Side-chain requirements for an antibody Fv against a Variovorax MarR regulator

The site on this MarR family transcriptional regulator from Variovorax posed a problem of mixed chemistry. Aromatic and aliphatic side chains lay across its strands and loops, interspersed with acidic and basic groups. A binder had to cover nonpolar surface while leaving nearby charges either paired or in water. No binding measurements informed this account, and every structure and outcome in it was a computed prediction.

Target sequence: MTMEYLRHFAEQKLPCETFAALEIDALRVLRDAELIMAFIPPQDAVGHDSVNDKSAMVLTITKKGRQALREAFQRAGITGV

Starting Fv: VH: QVQLVQSGAEVKKPGSSVKVSCKASGGDFSRSTISWVRQAPGQGLEWMGWIKPKYGKTNYAQKFQGRVIITADESSNTAYMELNSLKSEDTAVYYCAKIHRVYDDSNPYGSSDILLIWGQGTMVTVSS VL: DIVLTQTPLSLPVSLGDQASISCRSSQSVLNSNGSENLHWYLQKPGQSPKLLIYKASNRFSGVPDRFSGSGSGTDFTLKISRVEAEDLGVYFCSQVTDSIQFTFGAGTKLELK

Backbone model:
């Protein structure tokens, strides 16, 4: 769930942008836990401007975020050969 | 990764026009807002305008209204800035930059807009 | 139109000095939602401008804590507690309106004595 989203964004070249509501919801949880740095629209930000559709920009995965990935996924499944 | 890559340097004569390109990658170009900013040699930054490709919506700085045309081609993820009736004072580096909104966590109205991702710049020289 | 006046325009320093740059707006940059719509960019030699401080006082990702922004309404300051060689370049303040129009200060060139 939320940790799977952290893994997904850790695999992307940053900065990266998402307009997907489920991803944005997960990013709020991850930012609040200090696992990422990102610019994220608030949950209730609807239709107040015409400059952008609502999007989040993921800037970096924090040191805490990378540690959390190690603890959650153990890395063993990634080495695959 | 969101990136902007601009066309190469141009030399133009007074009275002509220039069209600079800005190719976007690593994001959703149609939903982005692409701005143009110029910088004369040794001078500060001047905002020229922006476009949101999805709606074809543009906004121009008053100084450039009537002289600048900003367009977008969604099929190539490319924004264009065309400046007409060039004069020597139009000699500058022209940047494209992607606008992004920054928000307060607890107040959806506590937002602002920044120029977050910048192209490398395109030198346009206007000389007789 | 909102005019941003930066002082000084040139700021010669030695490495390790403190530096202070002022940006004064002709009108309040407080938007209708209470946010200070004033931002700082650094343009290093030969590079595009990069965001440094947003909404008066928020450091952008990766910006060292020796940089701090302060101020409200019309009067804003950027401070560097100990200047390093990588800090040299031109600093611009910028404002954005509720209708998403930008203006910039003239810039402050931070350079070695």
């Amino acid at each position: 769930m939320t940790m799977e989203y952290l893994r997904h964004f850790a695999e992307q070249k940053l900065p990266c942008e998402t307009f997907a509501a489920l991803e944005i919801d997960a990013l709020r949880v991850l930012r609040d836990a200090e696992l990422i740095m990102a610019f994220i629209p608030p949950q209730d930000a609807v239709g107040h401007d015409s400059v952008n559709d609502k999007s989040a920009m993921v800037l970096t995965i924090t040191k805490k975020g990378r540690q959390a990935l190690r603890e959650a996924f153990q890395r063993a499944g990634i080495t695959g050969v | 990764q969101v990136q902007l890559v601009q066309s190469g340097a141009e030399v133009k004569k007074p009275g002509s026009s220039v069209k600079v390109s800005c190719k976007a990658s690593g994001g959703d170009f149609s939903r982005s807002t692409i701005s143009w900013v110029r910088q004369a040699p040794g001078q500060g930054l001047e905002w020229m305008g922006w476009i949101k490709p999805k709606y074809g919506k543009t906004n121009y700085a008053q100084k450039f209204q009537g002289r600048v045309i900003i367009t977008a081609d969604e099929s190539s993820n490319t924004a264009y800035m065309e400046l007409n009736s060039l004069k020597s004072e139009d000699t500058a580096v022209y940047y494209c930059a992607k606008i992004h909104r920054v928000y307060d966590d607890s107040n959806p109205y506590g937002s602002s807009d920044i120029l977050l991702i910048w192209g490398q710049g395109t030198m346009v020289t206007v000389s007789s | 139109d909102i005019v941003l006046t930066q002082t000084p325009l040139s700021l010669p320093v030695s490495l390790g000095d403190q530096a202070s740059i002022s940006c004064r707006s002709s009108q309040s940059v407080l938007n209708s939602n209470g946010s200070e719509n004033l931002h700082w960019y650094l343009q290093k030699p030969g590079q595009s401008p990069k965001l440094l401080i947003y909404k008066a006082s928020n450091r952008f990702s990766g910006v060292p804590d020796r940089f701090s922004g302060s101020g409200s309404g019309t009067d804003f300051t950027l401070k560097i507690s100990r200047v390093e060689a990588e800090d040299l370049g031109v600093y611009f303040c910028s404002q954005v309106t509720d209708s998403i129009q930008f203006t910039f200060g003239a810039g402050t060139k931070l350079e070695l004595k």

The prefixes H: and L: mark the antibody's heavy and light chains, and residues without a prefix belong to the target. Numbering is sequential along each chain and follows no antibody scheme. Each candidate was built from, and compared with, the best design up to that point, called the reference.

1. H:Y55F + H:G110A gave a predicted gain and became the reference. H:Tyr55 in CDR-H2 had only grazed Asp53, and the phenylalanine made no stable contact, nor did either residue at H:110 in CDR-H3. Elsewhere, H:Tyr103 gained packing against Phe39, while H:Tyr109 met Pro42 and hydrogen-bonded to Asp44. Alanine may have restrained the loop in a useful shape, but the two substitutions were not tested separately.

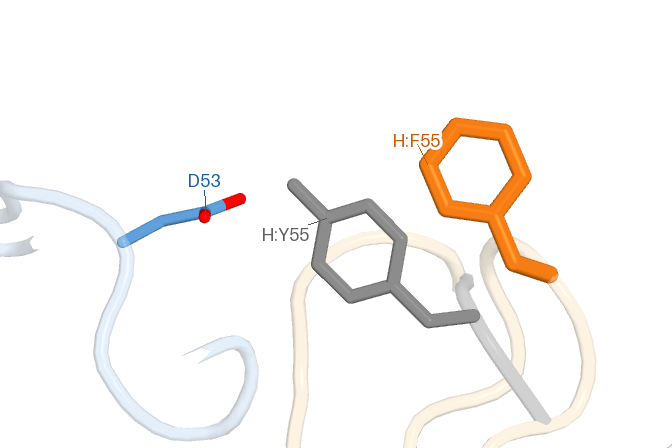
H:Y55F is shown near Asp53, with the old side chain in gray, the new one in orange and the target residue in blue. These views use one predicted model apiece and draw its polar contacts as dashes; the discussion ignores those that don't recur across predictions.

2. H:H100R + H:Y103W was predicted to weaken binding greatly. In CDR-H3, H:His100 had hydrogen-bonded to Glu17 and Ser55 and rested against Met57, while H:Tyr103 lay along Phe39, Ile40, Pro41 and Pro42. The candidate could not be placed reliably on the target, so its contacts were unknown. Both replacements were larger, and either might have disrupted a close fit.

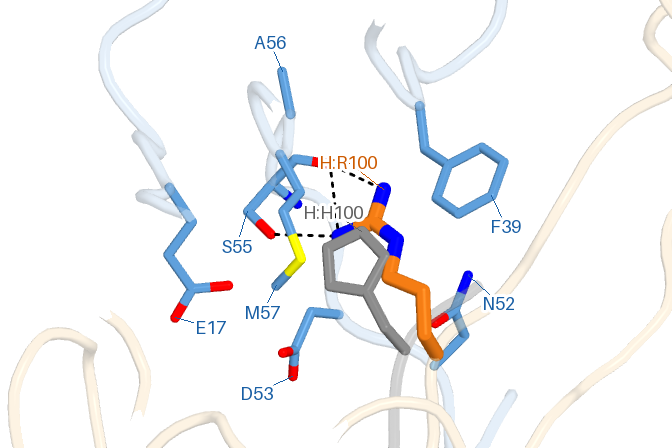
H:H100R is shown with target residues including Glu17, Phe39, Ser55 and Met57.

3. H:R101P + H:S106Y was predicted to boost binding, and both substitutions were carried forward. H:Arg101 had formed a salt bridge with Asp49 and leaned on Asn52, whereas proline merely brushed Phe39. Position H:106 had no lasting contact before or after, but H:Asp28 gained a backbone hydrogen bond to Glu17. The salt bridge thus appeared dispensable. Proline may have stiffened CDR-H3, although a contribution from the tyrosine could not be excluded.

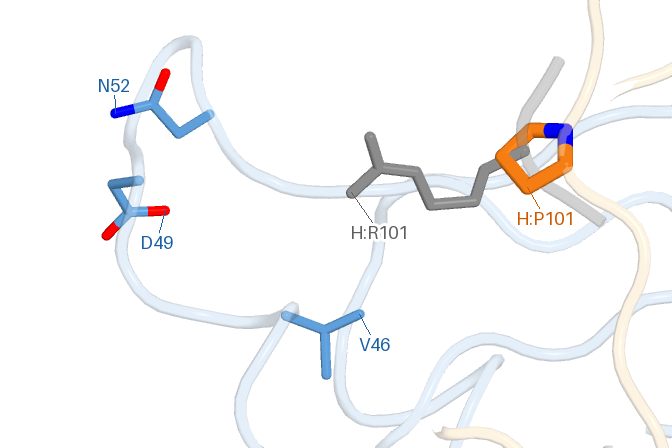
H:R101P is shown with Val46, Asp49 and Asn52.

4. A large predicted loss followed H:P108N + L:Y54R. H:Asn108 kept the proline's contact with Pro42 and added a hydrogen bond to the target's Arg31, and the framework residue L:54 still lay against Phe39. Packing shifted elsewhere: H:His100 and H:Ile114 gained Phe39, but H:Val102 lost it, H:Tyr109 lost Pro42 and H:Phe55 lost Val51. A looser loop or a charge beside nonpolar surface could have been responsible.

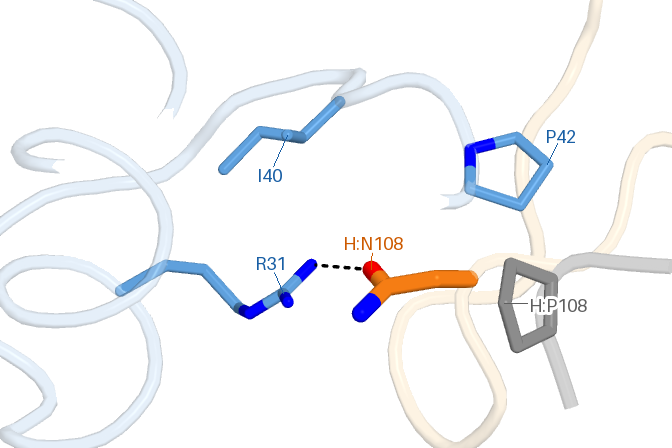
H:P108N is shown with the target's Arg31, Ile40 and Pro42.

5. With H:D105E + H:I117Y, the Fv was predicted to bind more weakly. H:Asp105 had formed a salt bridge with the target's Arg31, which the longer glutamate scarcely touched despite its identical charge. H:Ile117 had skimmed Pro15, and the tyrosine settled against Met57. New polar contacts appeared, including a salt bridge from H:Arg31 to Asp49, but H:Lys52 approached the like-charged Lys54. H:Gln1 and H:Val2 also lost their hydrogen bonds to the backbone of Lys13, Leu14 and Pro15, perhaps because the tyrosine crowded the heavy chain's N-terminus.

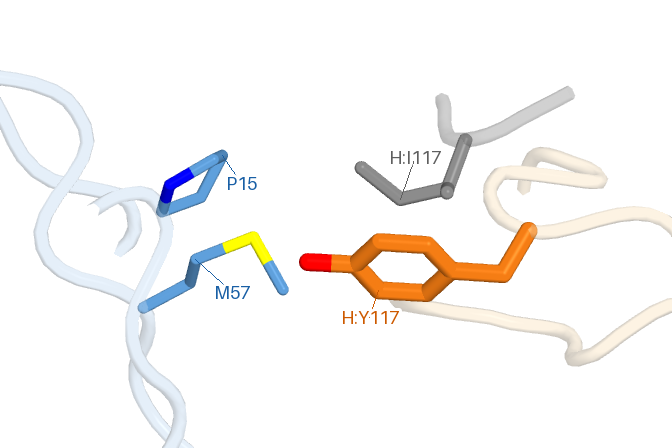
H:I117Y is shown with Pro15 and Met57.

6. L:N37S alone was predicted to diminish binding. Neither asparagine nor serine at this CDR-L1 position engaged the target consistently. H:Lys54 gained a salt bridge with Asp53, while H:Asp28 lost its backbone hydrogen bond to Glu17. The effect was presumably indirect, and the contacts did not reveal its route.

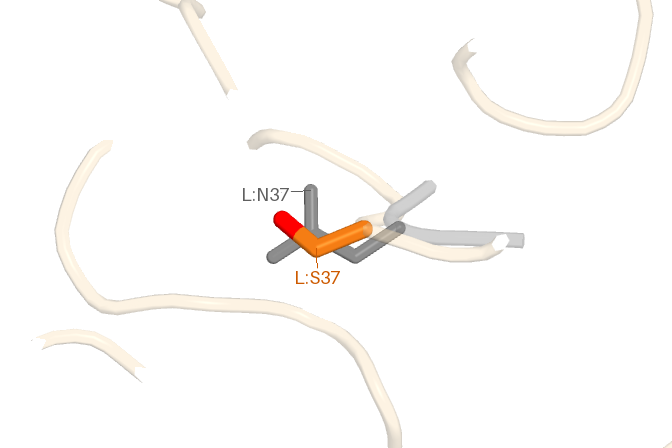
L:N37S is shown with no target residue close enough to be drawn.

7. H:K98H + H:H100Y produced a predicted loss. The salt bridge from H:Lys98 to Glu17 gave way to a marginal contact from the shorter, mostly neutral histidine. H:Tyr100 kept the contacts with Ser55 and Met57, added hydrogen bonds to their backbones and reached Phe39, while H:Gln1 lost its bond to Leu14. The richer contacts at H:100 may have been unable to offset the missing charge pair.

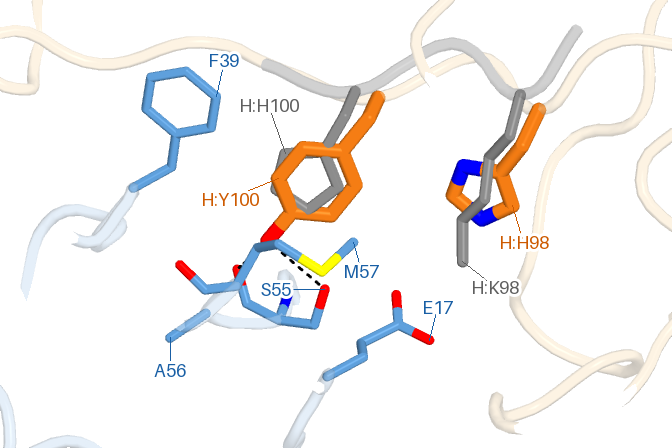
H:K98H + H:H100Y is shown with Glu17, Phe39, Ser55, Ala56 and Met57.

8. L:I100L was predicted to strengthen binding, and this candidate became the reference. L:Ile100 in CDR-L3 had touched Val51 in the starting design but by now had no persistent target contact, and leucine had none either. The substitution only moved a branch point in the side chain, and the contacts left the gain unexplained.

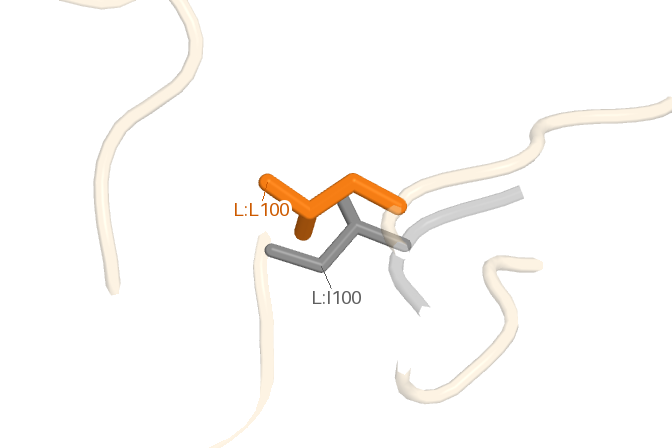
L:I100L is shown with no target residue within drawing range.

9. L:L30V left predicted binding about the same and was not retained. Neither leucine nor the smaller valine held a contact with the target, consistent with a CDR-L1 position outside the interface.

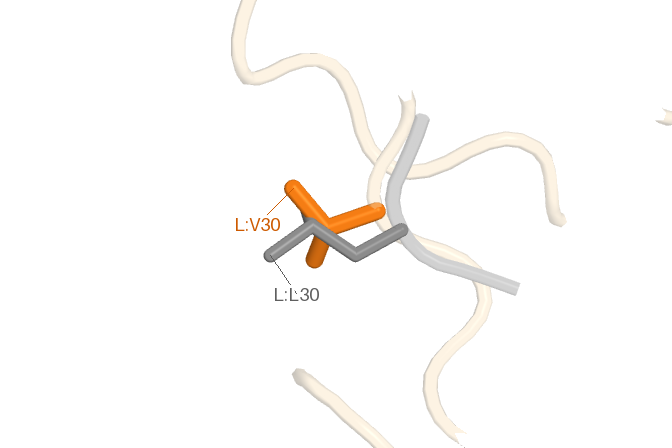
L:L30V is shown without target residues, as none is near enough.

10. H:P108H caused a large predicted loss on its own. Histidine sat against Pro42 as proline had, but H:Asp105 lost both its packing and its salt bridge with the target's Arg31, and H:Lys54 parted from Val51. Touching Pro42 was evidently not enough. As candidate 4 also suggested, the proline ring probably held CDR-H3 in a shape that served its neighbors.

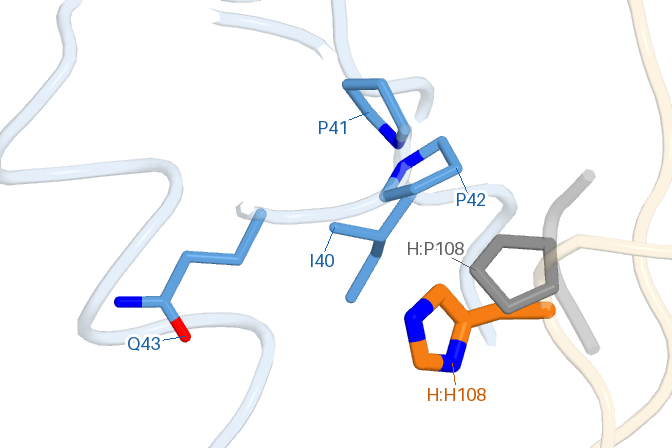
H:P108H is shown with Ile40, Pro41, Pro42 and Gln43.

11. The candidate carrying H:R31L + H:F55Y was predicted to bind more weakly. Leucine preserved the arginine's packing against Phe19 from CDR-H1. H:Phe55 rested on Val51 in the reference, whereas the restored tyrosine hardly reached it. The H:Lys54 contact with Val51 and the H:Asp105 salt bridge also disappeared. A hydroxyl may suit this nonpolar spot poorly, in line with candidate 1, though neither comparison isolated it.

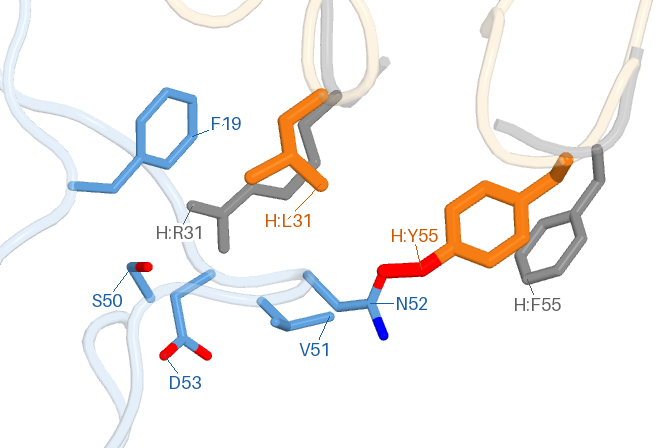
H:R31L + H:F55Y is shown with Phe19 and the stretch from Ser50 to Asp53.

12. L:Y54F made essentially no difference to predicted binding, and the reference stood. Both rings packed against Phe39, suggesting that the hydroxyl contributed little. Aromatic character may have mattered more, although the arginine in candidate 4 had been accompanied by a second substitution.

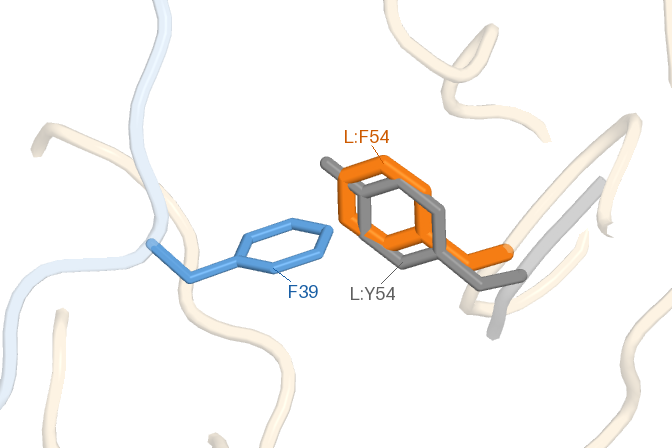
L:Y54F is shown beside Phe39.

13. H:H100K + H:Y103L was predicted to diminish binding sharply. In the reference, H:His100 hydrogen-bonded to Ser55 and touched Met57, and H:Tyr103 covered Phe39 through Pro42. No trustworthy arrangement of the new complex emerged. As in candidate 2, a long cation at H:100 coincided with removal of H:Tyr103, so the cause could not be assigned to either.

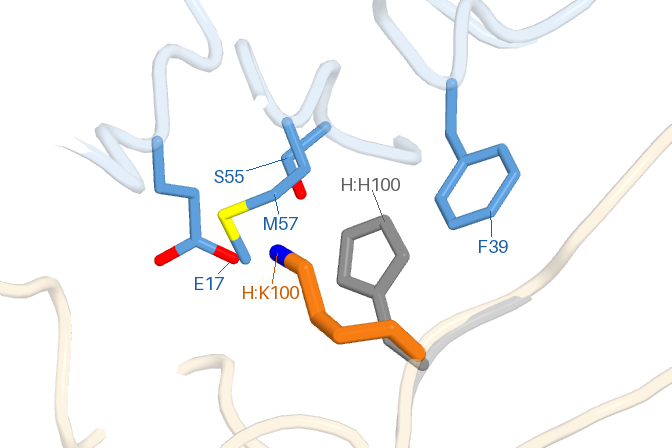
H:H100K, laid onto the earlier design's pose, is shown with Glu17, Phe39, Ser55 and Met57.

14. For H:R31L + H:P108Y, the predicted loss was large. Both positions kept their partners, Phe19 and Pro42 respectively, yet H:Lys54 and H:Phe55 lost Val51, and H:Asp105 no longer packed against the target's Arg31. The resemblance to candidate 10 pointed toward the missing proline, though H:Leu31 may have added to the cost.

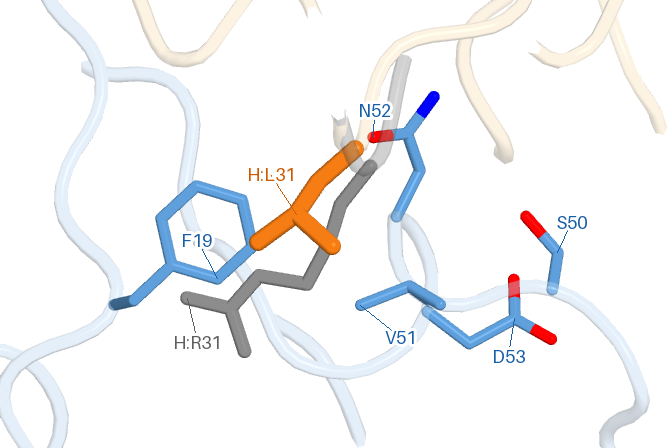
H:R31L is shown with Phe19, Ser50, Val51, Asn52 and Asp53.

15. H:K54L + H:V102I was predicted to weaken binding severely. Leucine still met Val51 and isoleucine still met Phe39, while H:Gln1 lost its hydrogen bond to the Leu14 backbone. These contacts did not account for so large an effect. Removal of a positive charge near Asp53 and extra bulk against Phe39 were both possible causes.

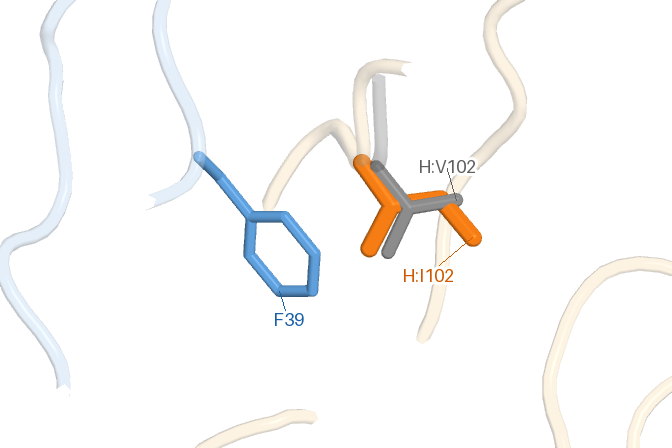
H:V102I is shown beside Phe39.

The best design overall was candidate 8, which carried H:Y55F + H:R101P + H:S106Y + H:G110A + L:I100L. It was predicted to bind far more tightly than the starting Fv, and its interface was modelled with confidence.

Final Fv: VH: QVQLVQSGAEVKKPGSSVKVSCKASGGDFSRSTISWVRQAPGQGLEWMGWIKPKFGKTNYAQKFQGRVIITADESSNTAYMELNSLKSEDTAVYYCAKIHPVYDDYNPYASSDILLIWGQGTMVTVSS VL: DIVLTQTPLSLPVSLGDQASISCRSSQSVLNSNGSENLHWYLQKPGQSPKLLIYKASNRFSGVPDRFSGSGSGTDFTLKISRVEAEDLGVYFCSQVTDSLQFTFGAGTKLELK

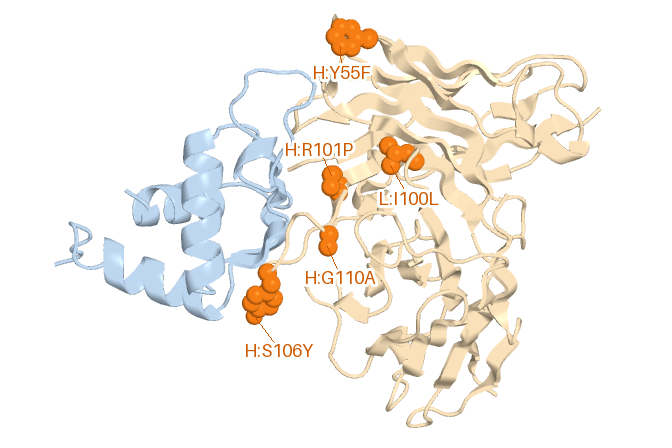
The whole final complex is shown with the target in pale blue, the binder in pale orange and the side chains that differ from the start as orange spheres.

Taken together, the predictions favored a nonpolar center bordered by precisely placed polar groups. H:Val102, H:Tyr103, H:Leu116, L:Phe60 and an aromatic ring at L:54 surrounded Phe39, while H:Tyr103, H:Pro108 and H:Tyr109 covered Pro42. Around them, the favored design paired H:Lys98 with Glu17, the short acid H:Asp105 with the target's Arg31, and the compact H:His100 with Ser55. H:Lys54 and H:Phe55 lay against Val51, H:Asp28 and H:Arg31 against Phe19, and the heavy chain's N-terminus hydrogen-bonded to the backbone from Lys13 to Pro15.

The predictions also appeared to favor a restrained CDR-H3, most clearly through proline at H:108 and more tentatively through H:Pro101 and H:Ala110. Mostly on the evidence of paired substitutions, they argued against disturbing the salt bridges of H:Lys98 and H:Asp105, combining a long cation at H:100 with loss of H:Tyr103, or enlarging H:102 or H:117. Keeping or adding a local contact gave no assurance of tighter predicted binding when contacts elsewhere gave way.